User: The target is the T6SS transcription factor RovC-like DNA binding domain-containing protein.

Target sequence: MQDEVPWSDSLTAYDKEHFTTYMRFLDAAADSASYEEMAQLILGIDPEREPERARNAARSHLDRANWMVATGYRELFAG

Starting minibinder: EKARELMDEAEDEEEYALALIAFRTIEYLLSKAIAAGGSKKIEKEIKILKTLLASVKSKVEKGEAPEAIALFKSFLAN

Predicted structure:
Amino acid sequence: MQDEVPWSDSLTAYDKEHFTTYMRFLDAAADSASYEEMAQLILGIDPEREPERARNAARSHLDRANWMVATGYRELFAG
Amino acid sequence: EKARELMDEAEDEEEYALALIAFRTIEYLLSKAIAAGGSKKIEKEIKILKTLLASVKSKVEKGEAPEAIALFKSFLAN
């Protein structure tokens, strides 16, 4: 699991291996979890030891998950 | 044998994740249409999206991930 999601205007190999991960972030955000809570529960990053890393990694994954819902779905469901 | 069983479980989980992504995408599209609101064309779109959302949600709740995905793909093709 990477801290920063590889970003592209198209689906990436990382995306295809992490659909479940993205859904966990979307569910956690819908439940009003903090970035720190998401990073600890989903990514296993300790926000007390590495607070900036935890927040940045969670933000990166949630941003990609939101892109998947808003845009990437067109490619994901093509065919 | 064990590797096949794990792979099959992973495929089921990915299919379920795809169905959930479809469901969340419909929610997103509906929220955008509501925010844009105020025209008869957009109000018609809102009704279509609400019906689609209810159908996909029902299939997800019944564990019918392939059917939910197919329904959303059919919507996108039109």

All structures and binding outcomes here are computed predictions, not measurements.

The first variant is K73I/L76I. In binder helix 4, K73 touches target F77 and L76 touches target Y73. Is it an upgrade?

Advisor: No, a large predicted downgrade, with no reliable binding pose. Isoleucine branches close to the backbone and may fit this helix poorly, but neither replacement can be singled out.

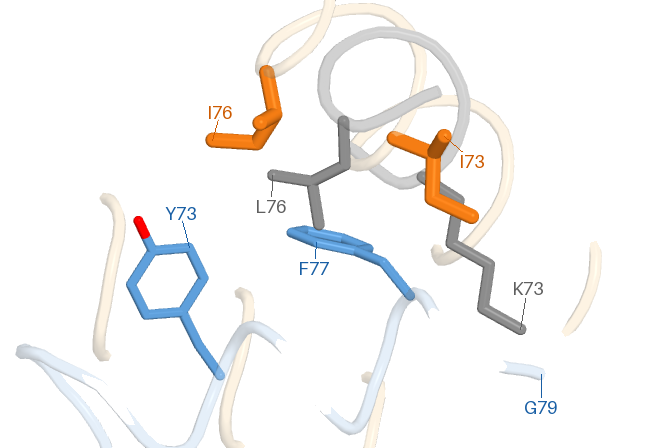
K73I/L76I near target Y73 and F77, with old side chains gray, new ones orange and target residues blue. In every panel, a dashed line is a polar contact in that particular model; only those that persist from model to model count as bonds in the text.

User: In binder helix 2, Y28 rests against target V69 and A70, and L29 against target Y73. Should Y28S/L29Y be avoided?

Advisor: Yes, predicted binding drops, and the pose becomes uncertain. Serine may cover too little surface, or tyrosine may crowd position 29.

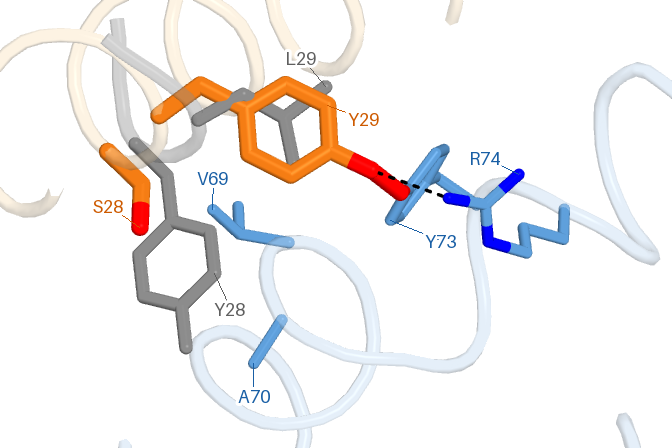
Y28S/L29Y beside target V69, A70 and Y73.

User: Binder A22, in helix 2, contacts target F77. Is A22T an improvement or a regression?

Advisor: A large predicted regression, leaving no dependable pose. The space beside F77 probably cannot accommodate a bigger, partly polar side chain.

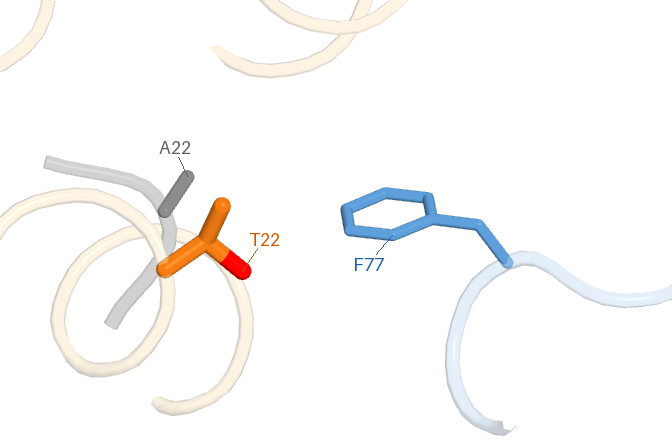
A22T beside target F77.

User: A22G/Y28F changes that alanine and the tyrosine touching target V69 and A70. Is it an upgrade?

Advisor: No, a modelled downgrade with no clear placement. Glycine removes a methyl group and may loosen the helix, though the lost tyrosine hydroxyl could also matter.

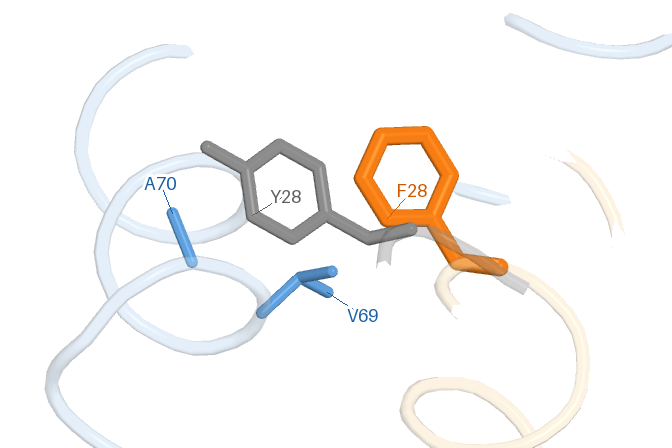
Y28F beside target V69 and A70.

User: In binder helix 2, A17 touches target F19, while L18 touches target F19 and L76. Should A17E/L18R be avoided?

Advisor: Yes, predicted binding drops sharply, and no trustworthy pose emerges. Charges are probably costly to bury against this hydrophobic patch.

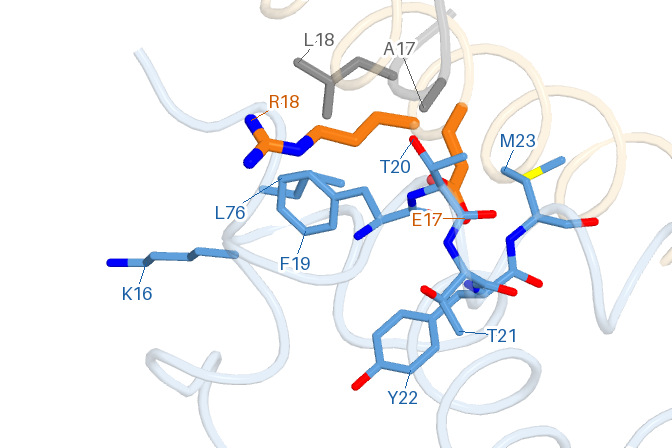
A17E/L18R laid onto the earlier pose, near target F19 and L76.

User: Binder T25, in helix 2, touches target V69 and Y73 and hydrogen-bonds to the V69 backbone. Binder F72, in helix 4, meets target Y73 and F77. Is T25D/F72Y an improvement or a regression?

Advisor: A large computed regression, without a settled pose. Both replacements add polarity at largely nonpolar contacts, so either might contribute.

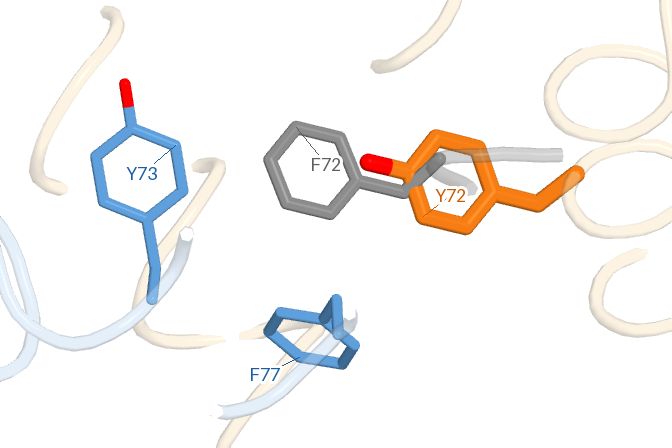
F72Y laid onto the earlier pose, beside target Y73 and F77.

User: Binder R24, in helix 2, forms a salt bridge with target D27. Is R24H/F72D, which also changes the ring facing target Y73 and F77, an upgrade?

Advisor: No, a steep predicted downgrade with no reliable pose. Histidine, shorter and mostly neutral, probably loses the bridge, while aspartate would put charge against aromatic rings.

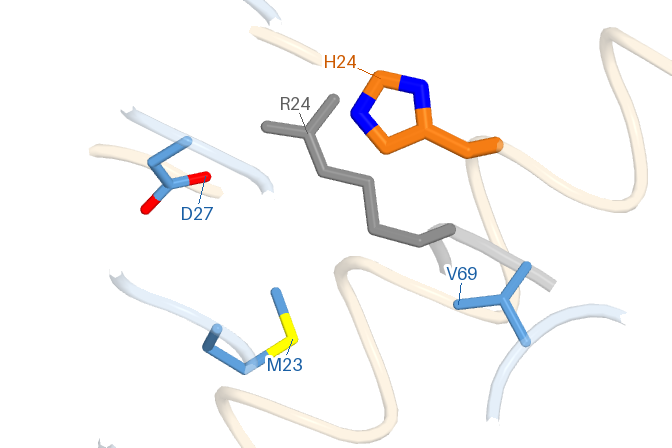
R24H laid onto the earlier pose, near target M23, D27 and V69.

User: Binder L20, in helix 2, touches target M23. Should L20M/F72Y, again altering that aromatic contact, be avoided?

Advisor: Not necessarily; it's predicted to be neutral, so the start remains the working design. Both new residues keep the old partners, and binder Y16 gains contact with target M23. Tyrosine's tolerance here casts suspicion on T25D in the earlier pair.

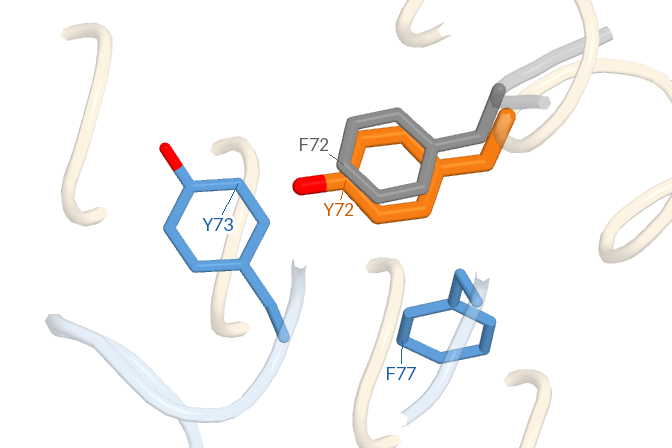
F72Y beside target Y73 and F77.

User: Binder E1 sits in a loop without steady target contact, while T25 bonds to the target V69 backbone. Is E1S/T25D an improvement or a regression?

Advisor: A large predicted regression, with the pose unresolved. T25D is again the likely cause: charged aspartate cannot donate a hydrogen bond as threonine does, and it resists burial.

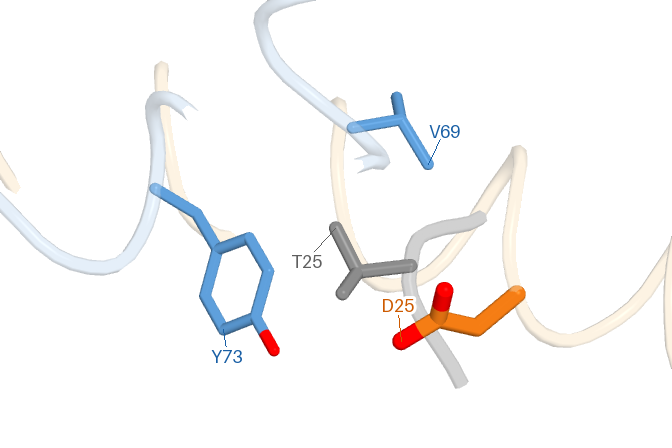
T25D beside target V69 and Y73.

User: L20E/F72I replaces the leucine on target M23 and the ring on target Y73 and F77. Is it an upgrade?

Advisor: No, a large modelled downgrade, lacking a dependable pose. Glutamate may suit methionine poorly, and isoleucine may not fill the ring's space.

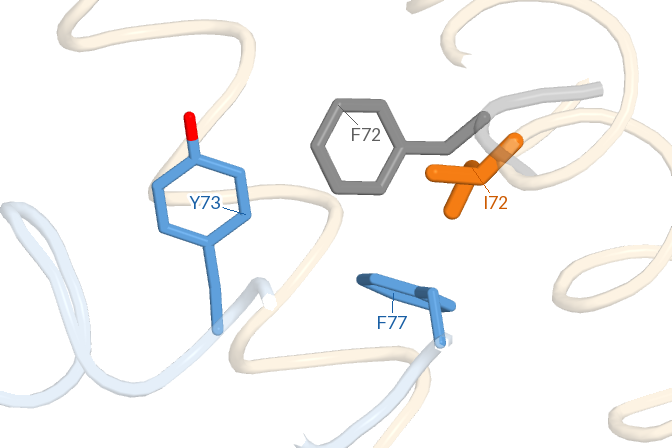
F72I beside target Y73 and F77.

User: Should F72L alone, at that same aromatic contact, be avoided?

Advisor: Yes, expected binding falls steeply, and the binder has no clear placement. Hydrophobicity alone seems insufficient here; the target's rings probably favor a broad, flat partner.

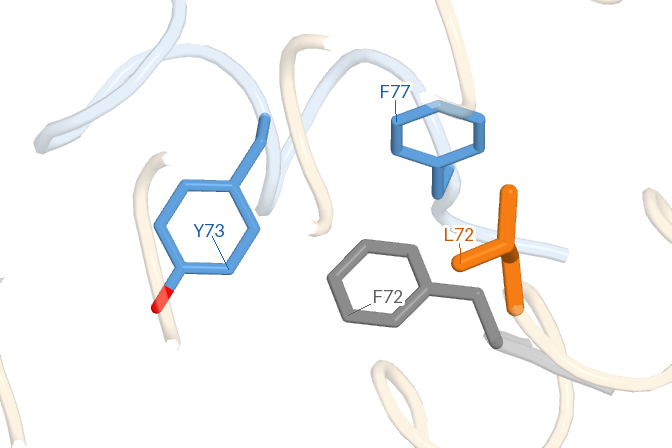
F72L laid onto the earlier pose, beside target Y73 and F77.

User: Binder R4, in helix 1, has no steady target contact, and Y28 touches target V69 and A70. Is R4T/Y28E an improvement or a regression?

Advisor: A large predicted improvement, and it becomes the working design. E28 keeps only target V69. Binder E14 and Y16 gain target F19 and M23 respectively, while binder I21 loses target L76. These shifts do not clearly explain the gain or show which replacement supplies it.

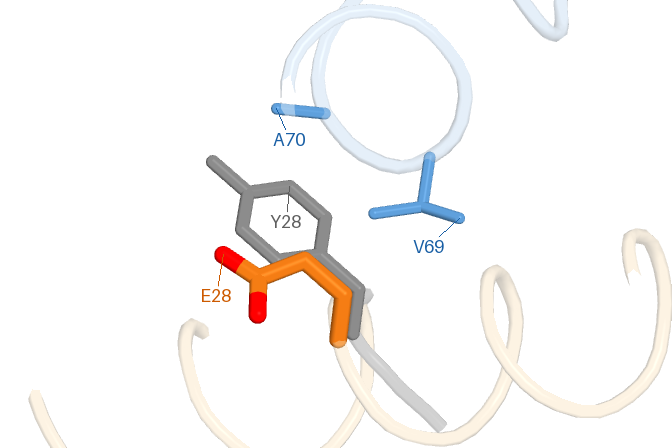
Y28E beside target V69 and A70.

User: Binder E1 still has no steady partner on the target. Is E1G an upgrade?

Advisor: Yes, a predicted upgrade, and it joins the working design. G1 has no steady partner either, so contacts do not explain this result.

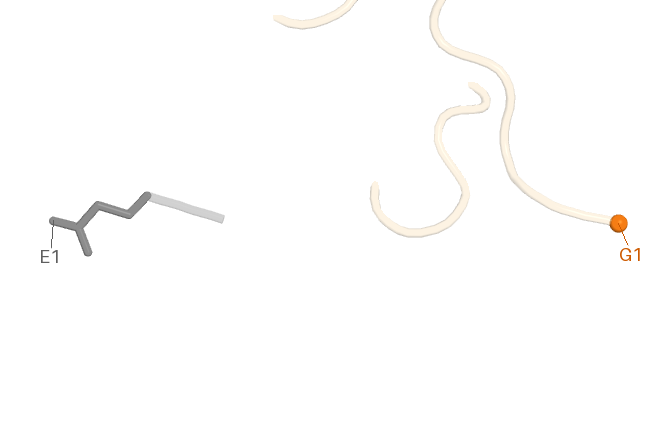
E1G, with the old binder laid onto the new pose and no target residue close enough to draw.

User: Binder I21, in helix 2, lies against target F19 and F77. Should I21L be avoided?

Advisor: In this design, yes: predicted binding drops sharply. L21 only grazes target M23, M68, V69 and F77. Binder L76 gains target F77, but binder E14 loses target F19, and binder Y16 and A17 lose target M23. Leucine's different branching may unseat the helix in this setting.

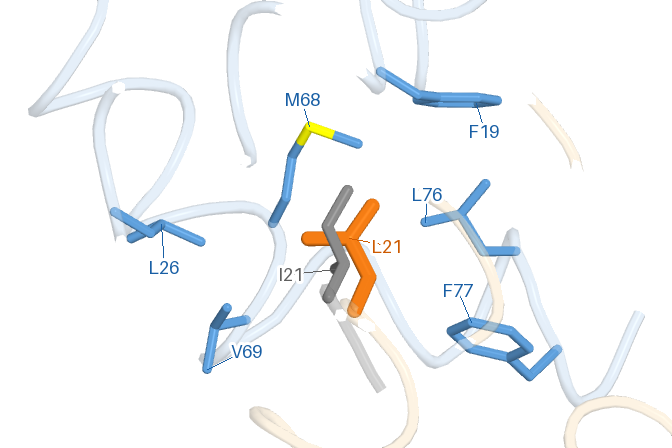
I21L among target F19, M68, V69 and F77.

User: Binder L18 touches target F19 and L76, and binder F72 touches target Y73 and F77. Is L18V/F72V an improvement or a regression?

Advisor: A computed regression. V18 touches target F19 and F77, while V72 keeps only F77. Binder R24 and L76 pick up target V69 and F77 respectively, but the smaller valines probably leave the interface less well filled.

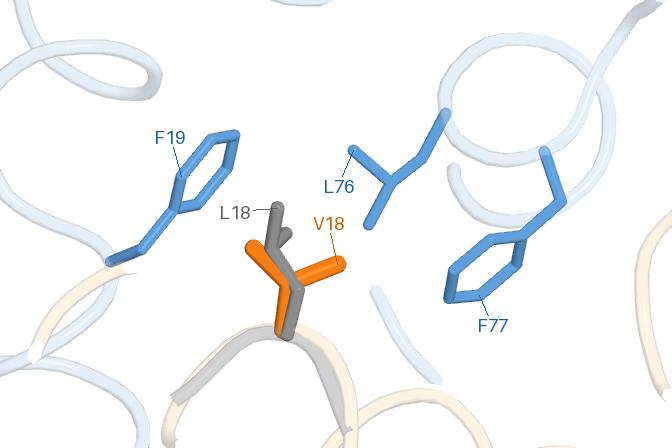
L18V near target F19, L76 and F77.

User: In binder helix 2, E13 brushes target T20 and E28 touches target V69. Is E13P/E28Y an upgrade?

Advisor: Yes, a predicted upgrade, and both enter the working design. P13 still only brushes T20, while the restored Y28 covers V69 and A70. Binder M7 gains target T20, M23 and R24, although binder Y16 loses target M23 and binder R24 loses its salt bridge. Tyrosine's coverage may help, as may proline stiffening the early part of the helix. This hints that R4T drove the earlier gain, without isolating it.

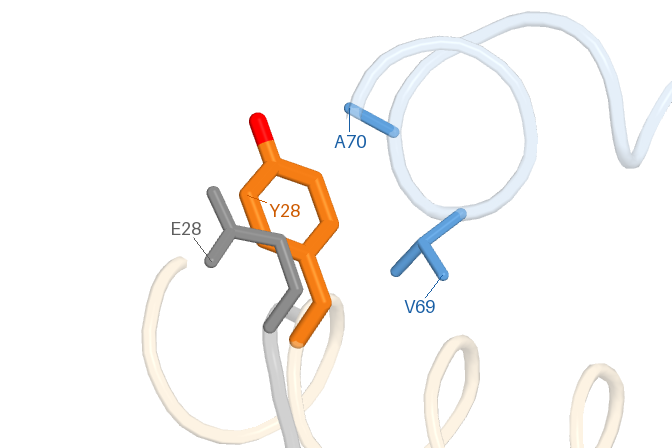
E28Y beside target V69 and A70.

User: Binder A3, in helix 1, has no steady target contact, and I21 now touches target F19, M23 and F77. Should A3Y/I21L be avoided?

Advisor: No, it boosts predicted binding, and both are kept. L21 retains those partners and adds target M68, V69, Y73 and L76. Target D27 meets Y3, regains its salt bridge with binder R24, and trades packing against binder T4 for a backbone hydrogen bond. The binder G1 backbone bonds to target D31, while binder E14 loses hydrogen bonds to the target backbone at F19 and T20. Since I21L alone fares badly in an earlier design, its fit probably depends on Y3 or the intervening replacements.

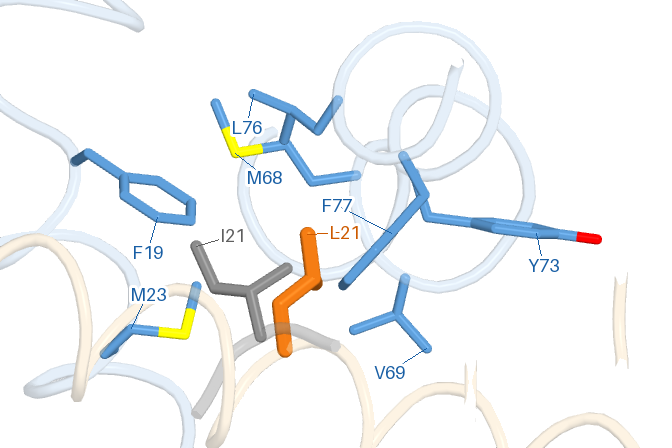
I21L among target F19, M23, M68, V69, Y73, L76 and F77.

User: Which design is best overall?

Advisor: The one carrying E1G/A3Y/R4T/E13P/I21L, predicted to bind far better than the start.

Its sequence: GKYTELMDEAEDPEEYALALLAFRTIEYLLSKAIAAGGSKKIEKEIKILKTLLASVKSKVEKGEAPEAIALFKSFLAN

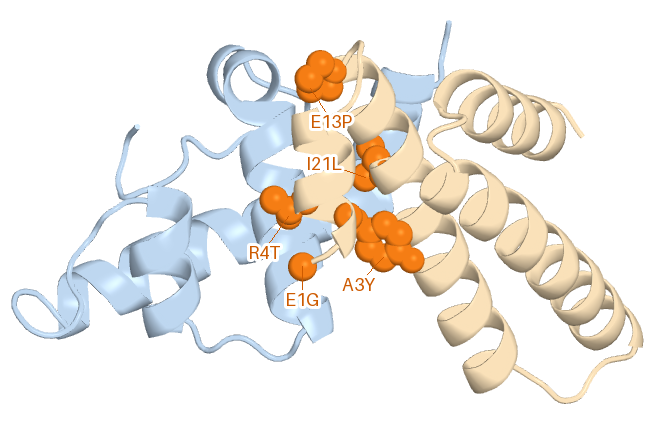
The whole final complex, with the target pale blue, the binder pale orange and side chains that differ from the start as orange spheres.

User: What does this target want from a binder?

Advisor: The predictions favor a closely fitted nonpolar face over target F19, M23, V69, Y73 and F77. On the binder, that means alanine at 17 and 22, leucine at 18, leucine or methionine at 20, and an aromatic ring at 72, flanked by K73 and L76. Position 21 takes isoleucine or leucine depending on its surroundings, while 28 appears more forgiving.

Polar contacts complete the modelled interface. Binder T25 bonds to the target V69 backbone, binder R24 pairs with target D27, and binder D8 pairs with target R24. The binder's N-terminal end, with G1, Y3 and T4, lies against target D27 and D31.

The predictions disfavor threonine at 22 and non-aromatic residues at 72. They also argue against charges at 17, 18, 20 and 25, though that evidence comes only from paired replacements.